Student: The target is ADP-dependent (S)-NAD(P)H-hydrate dehydratase from Eubacteriales.

Target sequence: MQREITRELVRRLLPGRMAESNKGSYGSVLAAAGSMAYRGAAALCTEGALRGGAGLVYLASVEPVIQLVLSRTPECCACGCRTAANGGIHPQDADALRRWFADRPTVLLAGPGLGESAADVCKALLGRNAPWAGAVLDADALNALAAGKYRGDLPANTIMTPHPGEAARLLGLTVPEVQADREGAAVSLAEKYHCVAVLKGHHTLVAAPGGTVWRNETGNAGLAKGGSGDILAGLTAGLLAAGLKQGRTPENAAVCAVWLHGAAADRCAKRRSMTAMLPGDLFEDLGWILGELGR

Starting minibinder: MLVFEDKKGGRRARLYFFADRDEDGDVRVNAVVKIEDDDGSSHYLFLRFKADKDISEEELERLAESLFRAAFELLAR

Modelled complex:
């Protein structure tokens, strides 16, 4: 049974900002993102995580991606990696990152812009006994999972954000079959992978294990551009990191993320039009929406 | 992955059946049964367990069919 995500629900579920706090109070995100071919995805998802309220955001990527992102967003911390032959993060550096973060409660964000590196990078980061407090898996991390390139026993507090094509691959269905029963597809993803599944599309669905399904009604056609998903993945990771520190659940983070992403897009469309708005324009509107919700 | 679907008396049932081999060689089964009523409401039955590594594809197919039939008969009139 689908329940609508409302403004009042989001207001209640959002992590708070406390008068007595520090950056550790709002958790950390490690974004394994970007490659020589797909650099902008890293910029969008890291800013999304920062705007989602994470106390610290680390970008793990190849040096040209690091330089691009930090020139735009100096608030992001850098974990520079060697460039593998495929243009992405060298898998030995992904192993080193896993060890570096092993004793820190960190949310992993993996997938945006990884390209061909996704299989090796995710295998290194999400192997047995992975130390992550939670995870957000998007884009090429989901494709690698569907292809069996790394283990499907994901960390506790995992959220996946598939679009219908990625969902189809994960479930072994066609895209028309996914779209014919989007609720069943979202529920099946959540059960198969024991995670929160965000099935993107017109009225994005959020499914948690146990059959609970939320329907998001915010958003508009201006989101039908490359990069919108990278922002959503980042925003989800930031909300998860802060939320886990305050006893919130991955379901809470996903519900808030999809609603805020769409609400920010609706505000942005009014000032920039659906045609002219770019994914990065949403960050201003996200700030206004969060302010109106007392955050 | 196996999919079963049937209708009875305005209700629709669908089974999604996933069988994946884990790192130890055991077969992990996840089954999701959705029953959809005439009013569009849905209810779900979930099964998750490990089967022995010796289970055949034919045995898995028979298991999926038996689970679907039992769930459909139990949840339908």
């Amino acid at each position: 049974m689908q329940r609508e995500i409302t403004r009042e629900l989001v207001r209640r579920l959002l992590p708070g900002r406390m008068a007595e706090s520090n950056k550790g109070s709002y958790g950390s995100v490690l974004a394994a993102a970007g490659s020589m071919a797909y650099r902008g995805a890293a910029a969008l998802c890291t800013e999304g995580a920062l705007r989602g309220g994470a106390g610290l955001v680390y970008l793990a990527s190849v040096e040209p991606v690091i330089q691009l992102v930090l020139s735009r967003t100096p608030e992001c911390c850098a974990c520079g990696c060697r460039t593998a032959a495929n243009g992405g993060i060298h898998p030995q550096d992904a192993d080193a990152l896993r060890r570096w973060f092993a004793d820190r409660p960190t949310v992993l964000l993996a997938g945006p812009g990884l390209g061909e590196s996704a299989a090796d990078v995710c295998k290194a980061l999400l192997g047995r006994n992975a130390p992550w407090a939670g995870a957000v898996l998007d884009a090429d991390a989901l494709n690698a999972l569907a292809a069996g390139k790394y283990r499907g026993d994901l960390p506790a507090n995992t959220i996946m954000t598939p679009h219908p094509g990625e969902a189809a691959r994960l479930l072994g269905l066609t895209v028309p079959e996914v779209q014919a029963d989007r609720e069943g597809a979202a529920v099946s993803l959540a059960e198969k992978y024991h995670c929160v599944a965000v099935l993107k599309g017109h009225h994005t669905l959020v499914a948690a294990p146990g059959g609970t399904v939320w329907r998001n009604e915010t958003g508009n056609a201006g989101l039908a551009k490359g990069g919108s998903g990278d922002i959503l993945a980042g925003l989800t990771a930031g909300l998860l990191a802060a939320g886990l520190k305050q006893g919130r659940t991955p379901e809470n983070a996903a519900v808030c993320a999809v609603w805020l992403h769409g609400a920010a897009a609706d505000r942005c469309a009014k000032r920039r039009s659906m045609t002219a708005m770019l994914p990065g324009d949403l960050f201003e509107d996200l700030g206004w929406i969060l302010g109106e919700l007392g955050r | 992955m196996l999919v079963f679907e049937d209708k009875k008396g305005g209700r629709r049932a669908r089974l999604y059946f996933f069988a994946d081999r884990d790192e130890d060689g055991d077969v992990r089964v996840n089954a999701v049964v959705k029953i959809e009523d005439d009013d569009g409401s849905s209810h779900y039955l979930f099964l998750r367990f490990k089967a022995d590594k010796d289970i055949s594809e034919e045995e898995l197919e028979r298991l999926a069919e038996s689970l679907f039939r039992a769930a459909f008969e139990l949840l339908a009139r």

Tutor: All structures and outcomes here are model predictions, untested by experiment.

Student: The first mutant is V33I+S42V. In the binder, Val33 has no stable target contact, and Ser42 grazes the target's Met1 and Glu183. What happens?

Tutor: It is superior by the score and becomes the reference. Val42 rests against target Met1, while Ile33 makes no lasting contact. A nonpolar neighbor may suit methionine, but neither change can be credited alone.

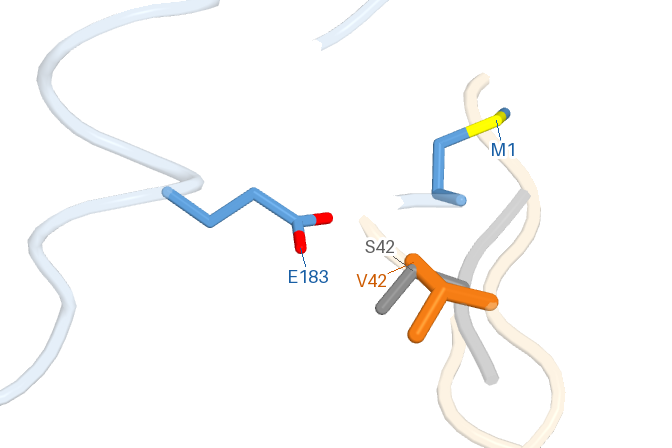
S42V near target Met1 and Glu183, with the old side chain gray, the new one orange and target residues blue. In every panel, a dashed line is a polar contact in that particular model; the description keeps to bonds found in a majority of the models.

Student: Next is Y16F. Tyr16 lies against the target's Leu173 and Gly184 and hydrogen-bonds to its Asp181.

Tutor: This mutant is inferior, so Tyr16 stays. Phenylalanine keeps only the Gly184 contact. Losing both the hydroxyl's bond and the Leu173 packing probably accounts for the drop.

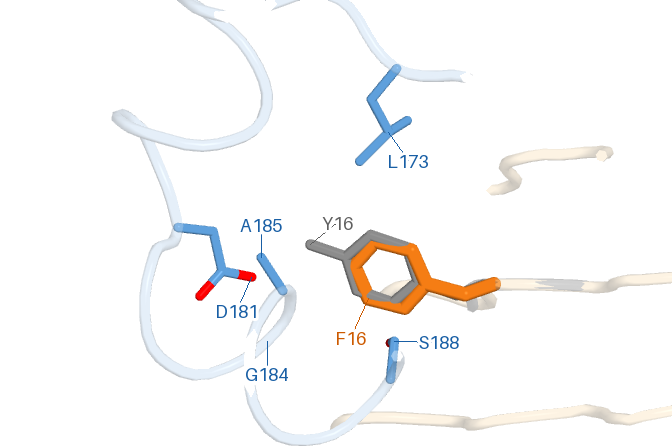
Y16F with target Leu173, Asp181 and Gly184.

Student: What about R14K? Arg14 forms a salt bridge with target Asp181.

Tutor: The score is essentially unchanged, and we keep arginine. Lysine only brushes Asp181, so a positive charge nearby may be enough.

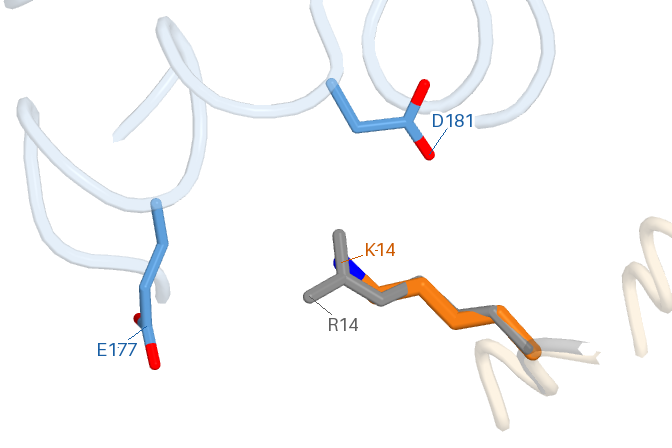
R14K with target Glu177 and Asp181.

Student: And M1G? The binder's own Met1 leans on Leu171 and Leu173 of the target.

Tutor: By the score it is far superior, making it the new reference. Gly1 forms backbone-to-backbone hydrogen bonds with target Leu171 and Gly172. The binder's Val3, Arg14 and Val32 also gain packing against the target's Leu173, Asp181 and Ser188, respectively. Removing the side chain seems to let the binder settle closer.

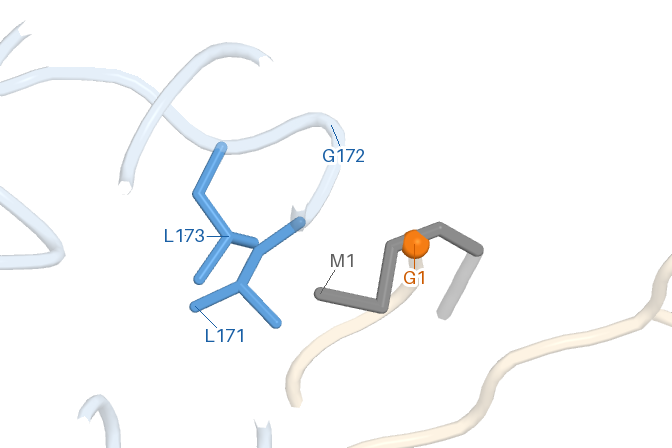
M1G with target Leu171, Gly172 and Leu173.

Student: R21M+D22Q changes Arg21 and Asp22, on the binder's second strand. Neither touches the target consistently.

Tutor: The mutant is level with the reference and is set aside. Neither new residue engages the target. Binder Glu23 loses its salt bridge to target Arg128, apparently at little cost.

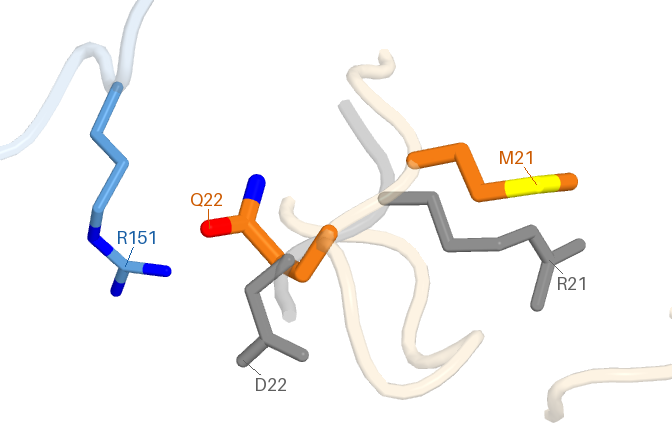
R21M+D22Q near target Arg151.

Student: How does Y44P fare? Tyr44, on the fourth strand, hydrogen-bonds to target Glu183 and sits against it and Val187.

Tutor: It comes out far inferior, and the binder can no longer be placed reliably. Proline lacks both the phenol ring and the backbone NH used in strand pairing, so it may damage the sheet as well as the contact. Tyr44 stays.

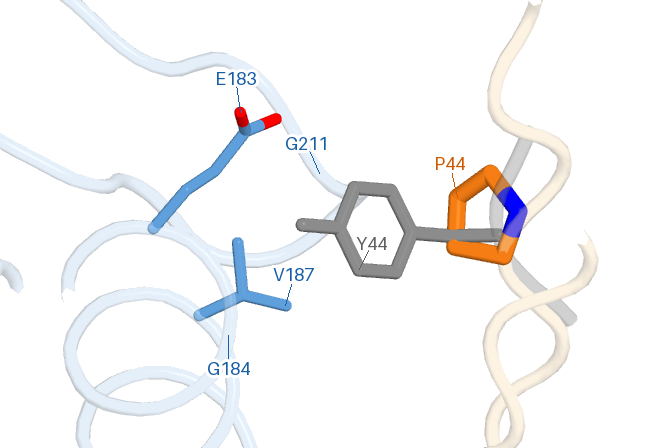
Y44P with target Glu183 and Val187.

Student: Y16W replaces the tyrosine that contacts target Leu173, Gly184 and Asp181 with a larger ring.

Tutor: The score hardly moves, so the reference stands. Tryptophan lies against Asp181 and Gly184 without the hydrogen bond. Its broad surface may compensate, which suggests that bond is replaceable.

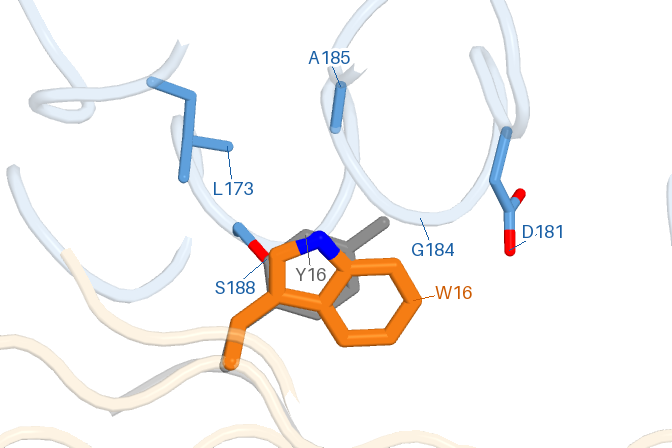
Y16W with target Leu173, Asp181 and Gly184.

Student: What of E23Q? Glu23, in a binder loop, makes a salt bridge with target Arg128.

Tutor: It is comparable by the score and is not adopted. Neutral glutamine loses the bridge and merely skims target Arg151. This ion pair again appears to add little.

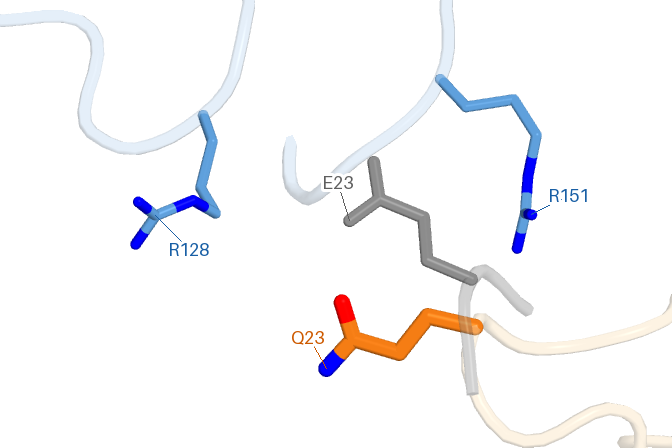
E23Q with target Arg128 and Arg151.

Student: Then F46S. Phe46 covers the target's Val187, Glu191, Gly210 and Gly211.

Tutor: It is neither superior nor inferior, and Phe46 remains. Serine touches and hydrogen-bonds to Glu191, and binder Asn30 gains contact with target Lys192. However, the binder's Val3 and Val32 lose packing, and its Arg48 loses a salt bridge to Glu191. The contacts don't readily explain why so much loss is tolerated.

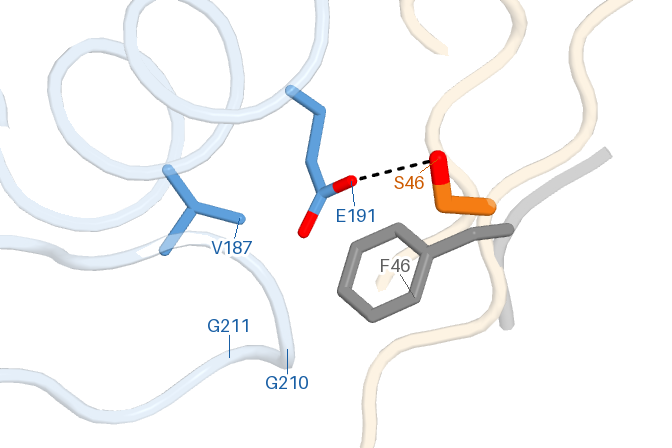
F46S with target Val187, Glu191, Gly210 and Gly211.

Student: Consider Y16R+R48K. Tyr16 meets target Leu173, Gly184 and Asp181, while Arg48 has a salt bridge to target Glu191 and a hydrogen bond to its backbone.

Tutor: That pair is far inferior by the score and is dropped. Arg16 forms a salt bridge with Asp181 and bonds to the Gly184 backbone; Lys48 keeps the Glu191 bridge but not the backbone bond. The binder also loses Gly1's bond to target Gly172 and the packing of Val3 and Val32. It may sit less snugly, though either change could be responsible.

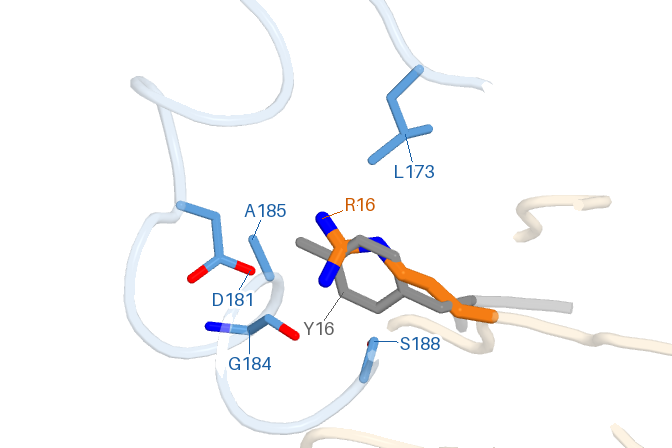
Y16R with target Leu173, Asp181 and Gly184.

Student: And Y16R+R48Y, replacing the same tyrosine by target Asp181 and the same arginine on target Glu191?

Tutor: Also far inferior, with no dependable arrangement of the complex, so the reference holds. The shared Arg16 is a suspect, but both mutants also remove Arg48.

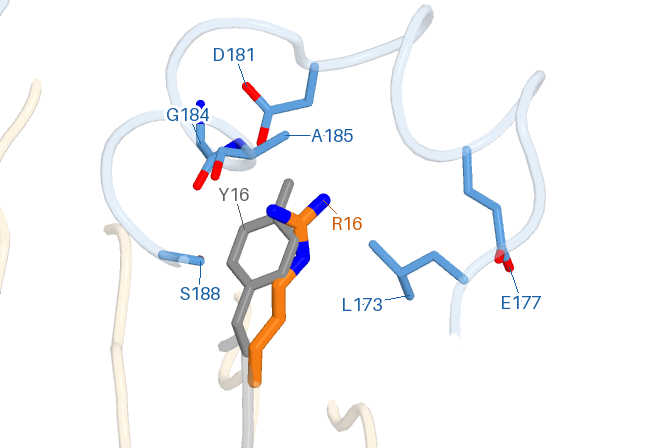
Y16R with target Leu173, Glu177, Asp181 and Gly184.

Student: What does K34N do? Lys34, on the third strand, forms a salt bridge with target Asp181.

Tutor: It makes the design far inferior and leaves its placement uncertain. Asparagine is shorter and neutral, so this acidic patch probably needs lysine's reach, its charge or both. We keep Lys34.

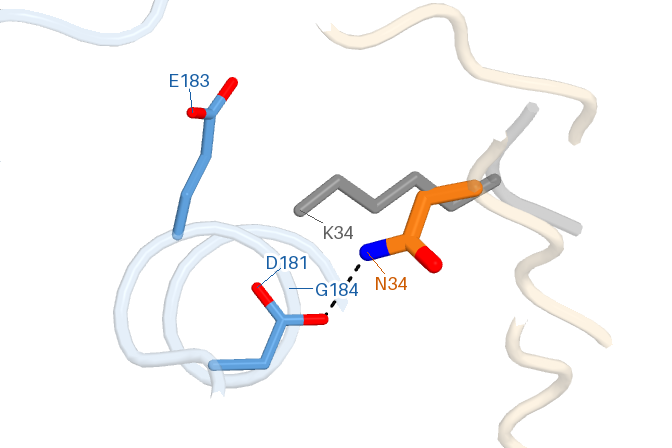
K34N with target Asp181 and Glu183.

Student: Next, D22E. Asp22 has no persistent contact with the target.

Tutor: The score shows no real difference, and Asp22 stays. Glutamate doesn't engage the target either, which likely explains the tie.

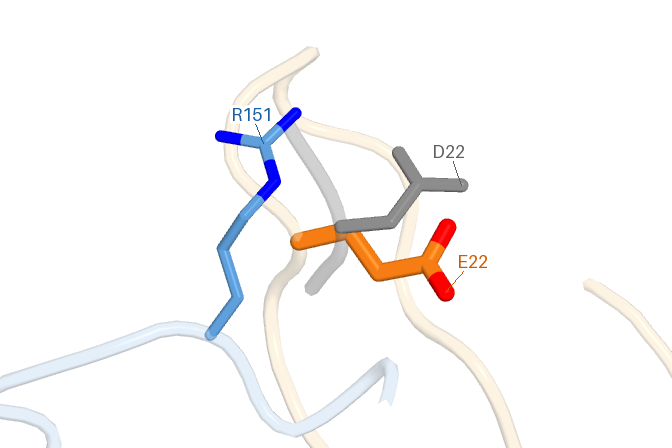
D22E near target Arg151.

Student: How about N30L? Asn30, on the third strand, lightly touches target Glu191 and Lys192.

Tutor: This one is superior by the score and takes over as the reference. Leucine nestles against both residues, although binder Val32 loses contact with Glu191. Glutamate and lysine have nonpolar stems beneath their charged tips, which plausibly suit leucine.

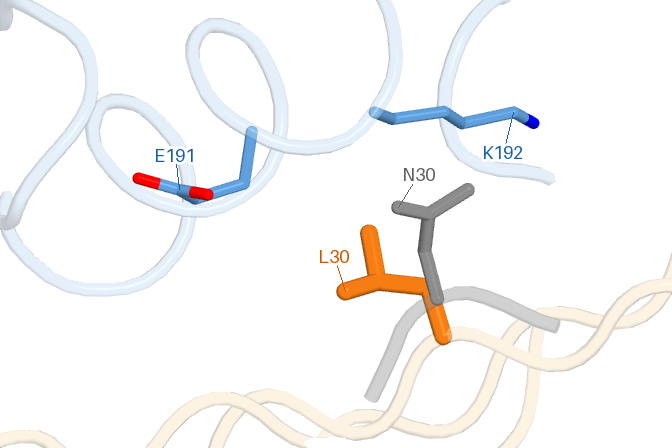
N30L with target Glu191 and Lys192.

Student: Now V3I+Y16F. Val3 rests on target Leu173, and Tyr16 still contacts Leu173, Gly184 and Asp181.

Tutor: The result matches the reference, which we retain. Ile3 touches Leu173 and reaches target Glu177. Phe16 lacks the hydrogen bond but now lies against Leu173, Asp181 and Gly184. That fuller packing may be why it is tolerated here. The reference has changed since Y16F alone, so Ile3 cannot simply take the credit.

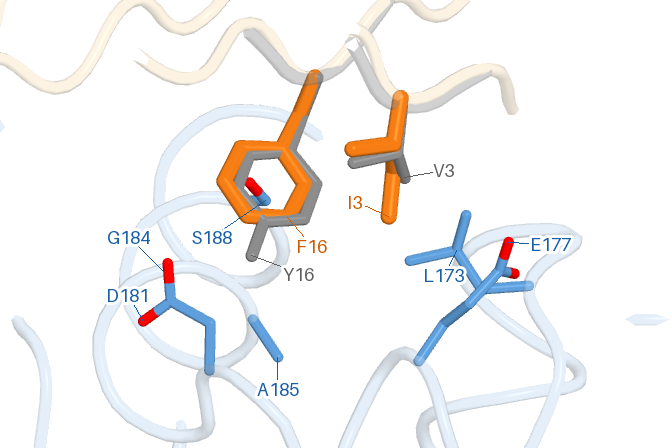
V3I+Y16F with target Leu173, Glu177, Asp181 and Gly184.

Student: And L2Y+R14E? Leu2 grazes target Leu173, and Arg14 lies along target Asp181, forming a salt bridge.

Tutor: The score rates it far inferior, and it is discarded. Tyr2 still only grazes Leu173, while Glu14 presses a negative charge against Asp181. Repulsion is the likely cause, though the changes aren't separated.

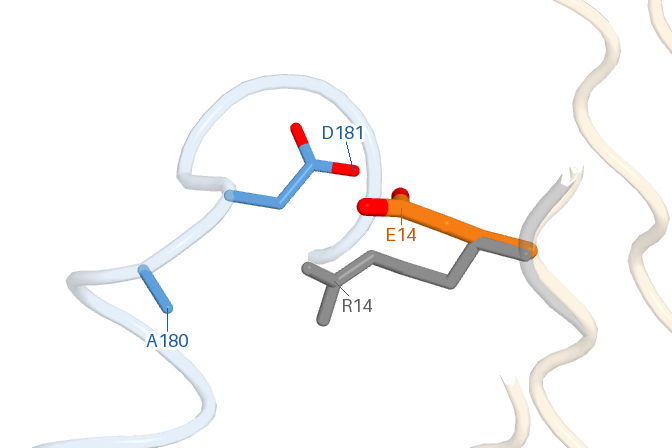
R14E with target Ala180 and Asp181.

Student: Which design is best overall?

Tutor: The one carrying M1G+N30L+V33I+S42V. It is far superior to the start by the score, and its interface is predicted with confidence.

Final sequence: GLVFEDKKGGRRARLYFFADRDEDGDVRVLAVIKIEDDDGSVHYLFLRFKADKDISEEELERLAESLFRAAFELLAR

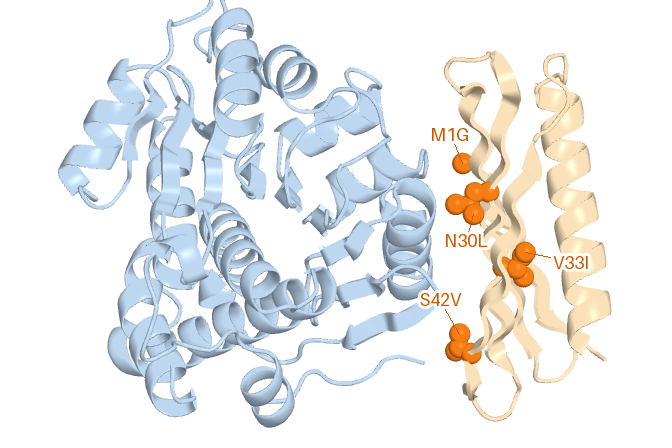
The final complex, with the target pale blue, the binder pale orange and side chains that differ from the start as orange spheres.

Student: So what does this target want from a binder?

Tutor: The predictions favor a sheet laid across the target's helical surface, with positive charge facing Asp181 and Glu183. That means Lys34, which bridges to both, and arginine or lysine at binder position 14. They also favor glycine at position 1, bonding to the target's backbone, an aromatic ring at 16, most consistently tyrosine, and leucine at 30 against target Glu191 and Lys192. Tyr44 and Arg48 look worth keeping, as does the pair Ile33 and Val42. Binder Phe18 contacts target Leu171, Ser188 and Lys192 but was never varied, while positions 21 to 23 and 46 tolerate the changes tried.

The predictions argue against proline at 44, a short neutral residue at 34 and, less certainly, an acid at 14 or arginine at 16.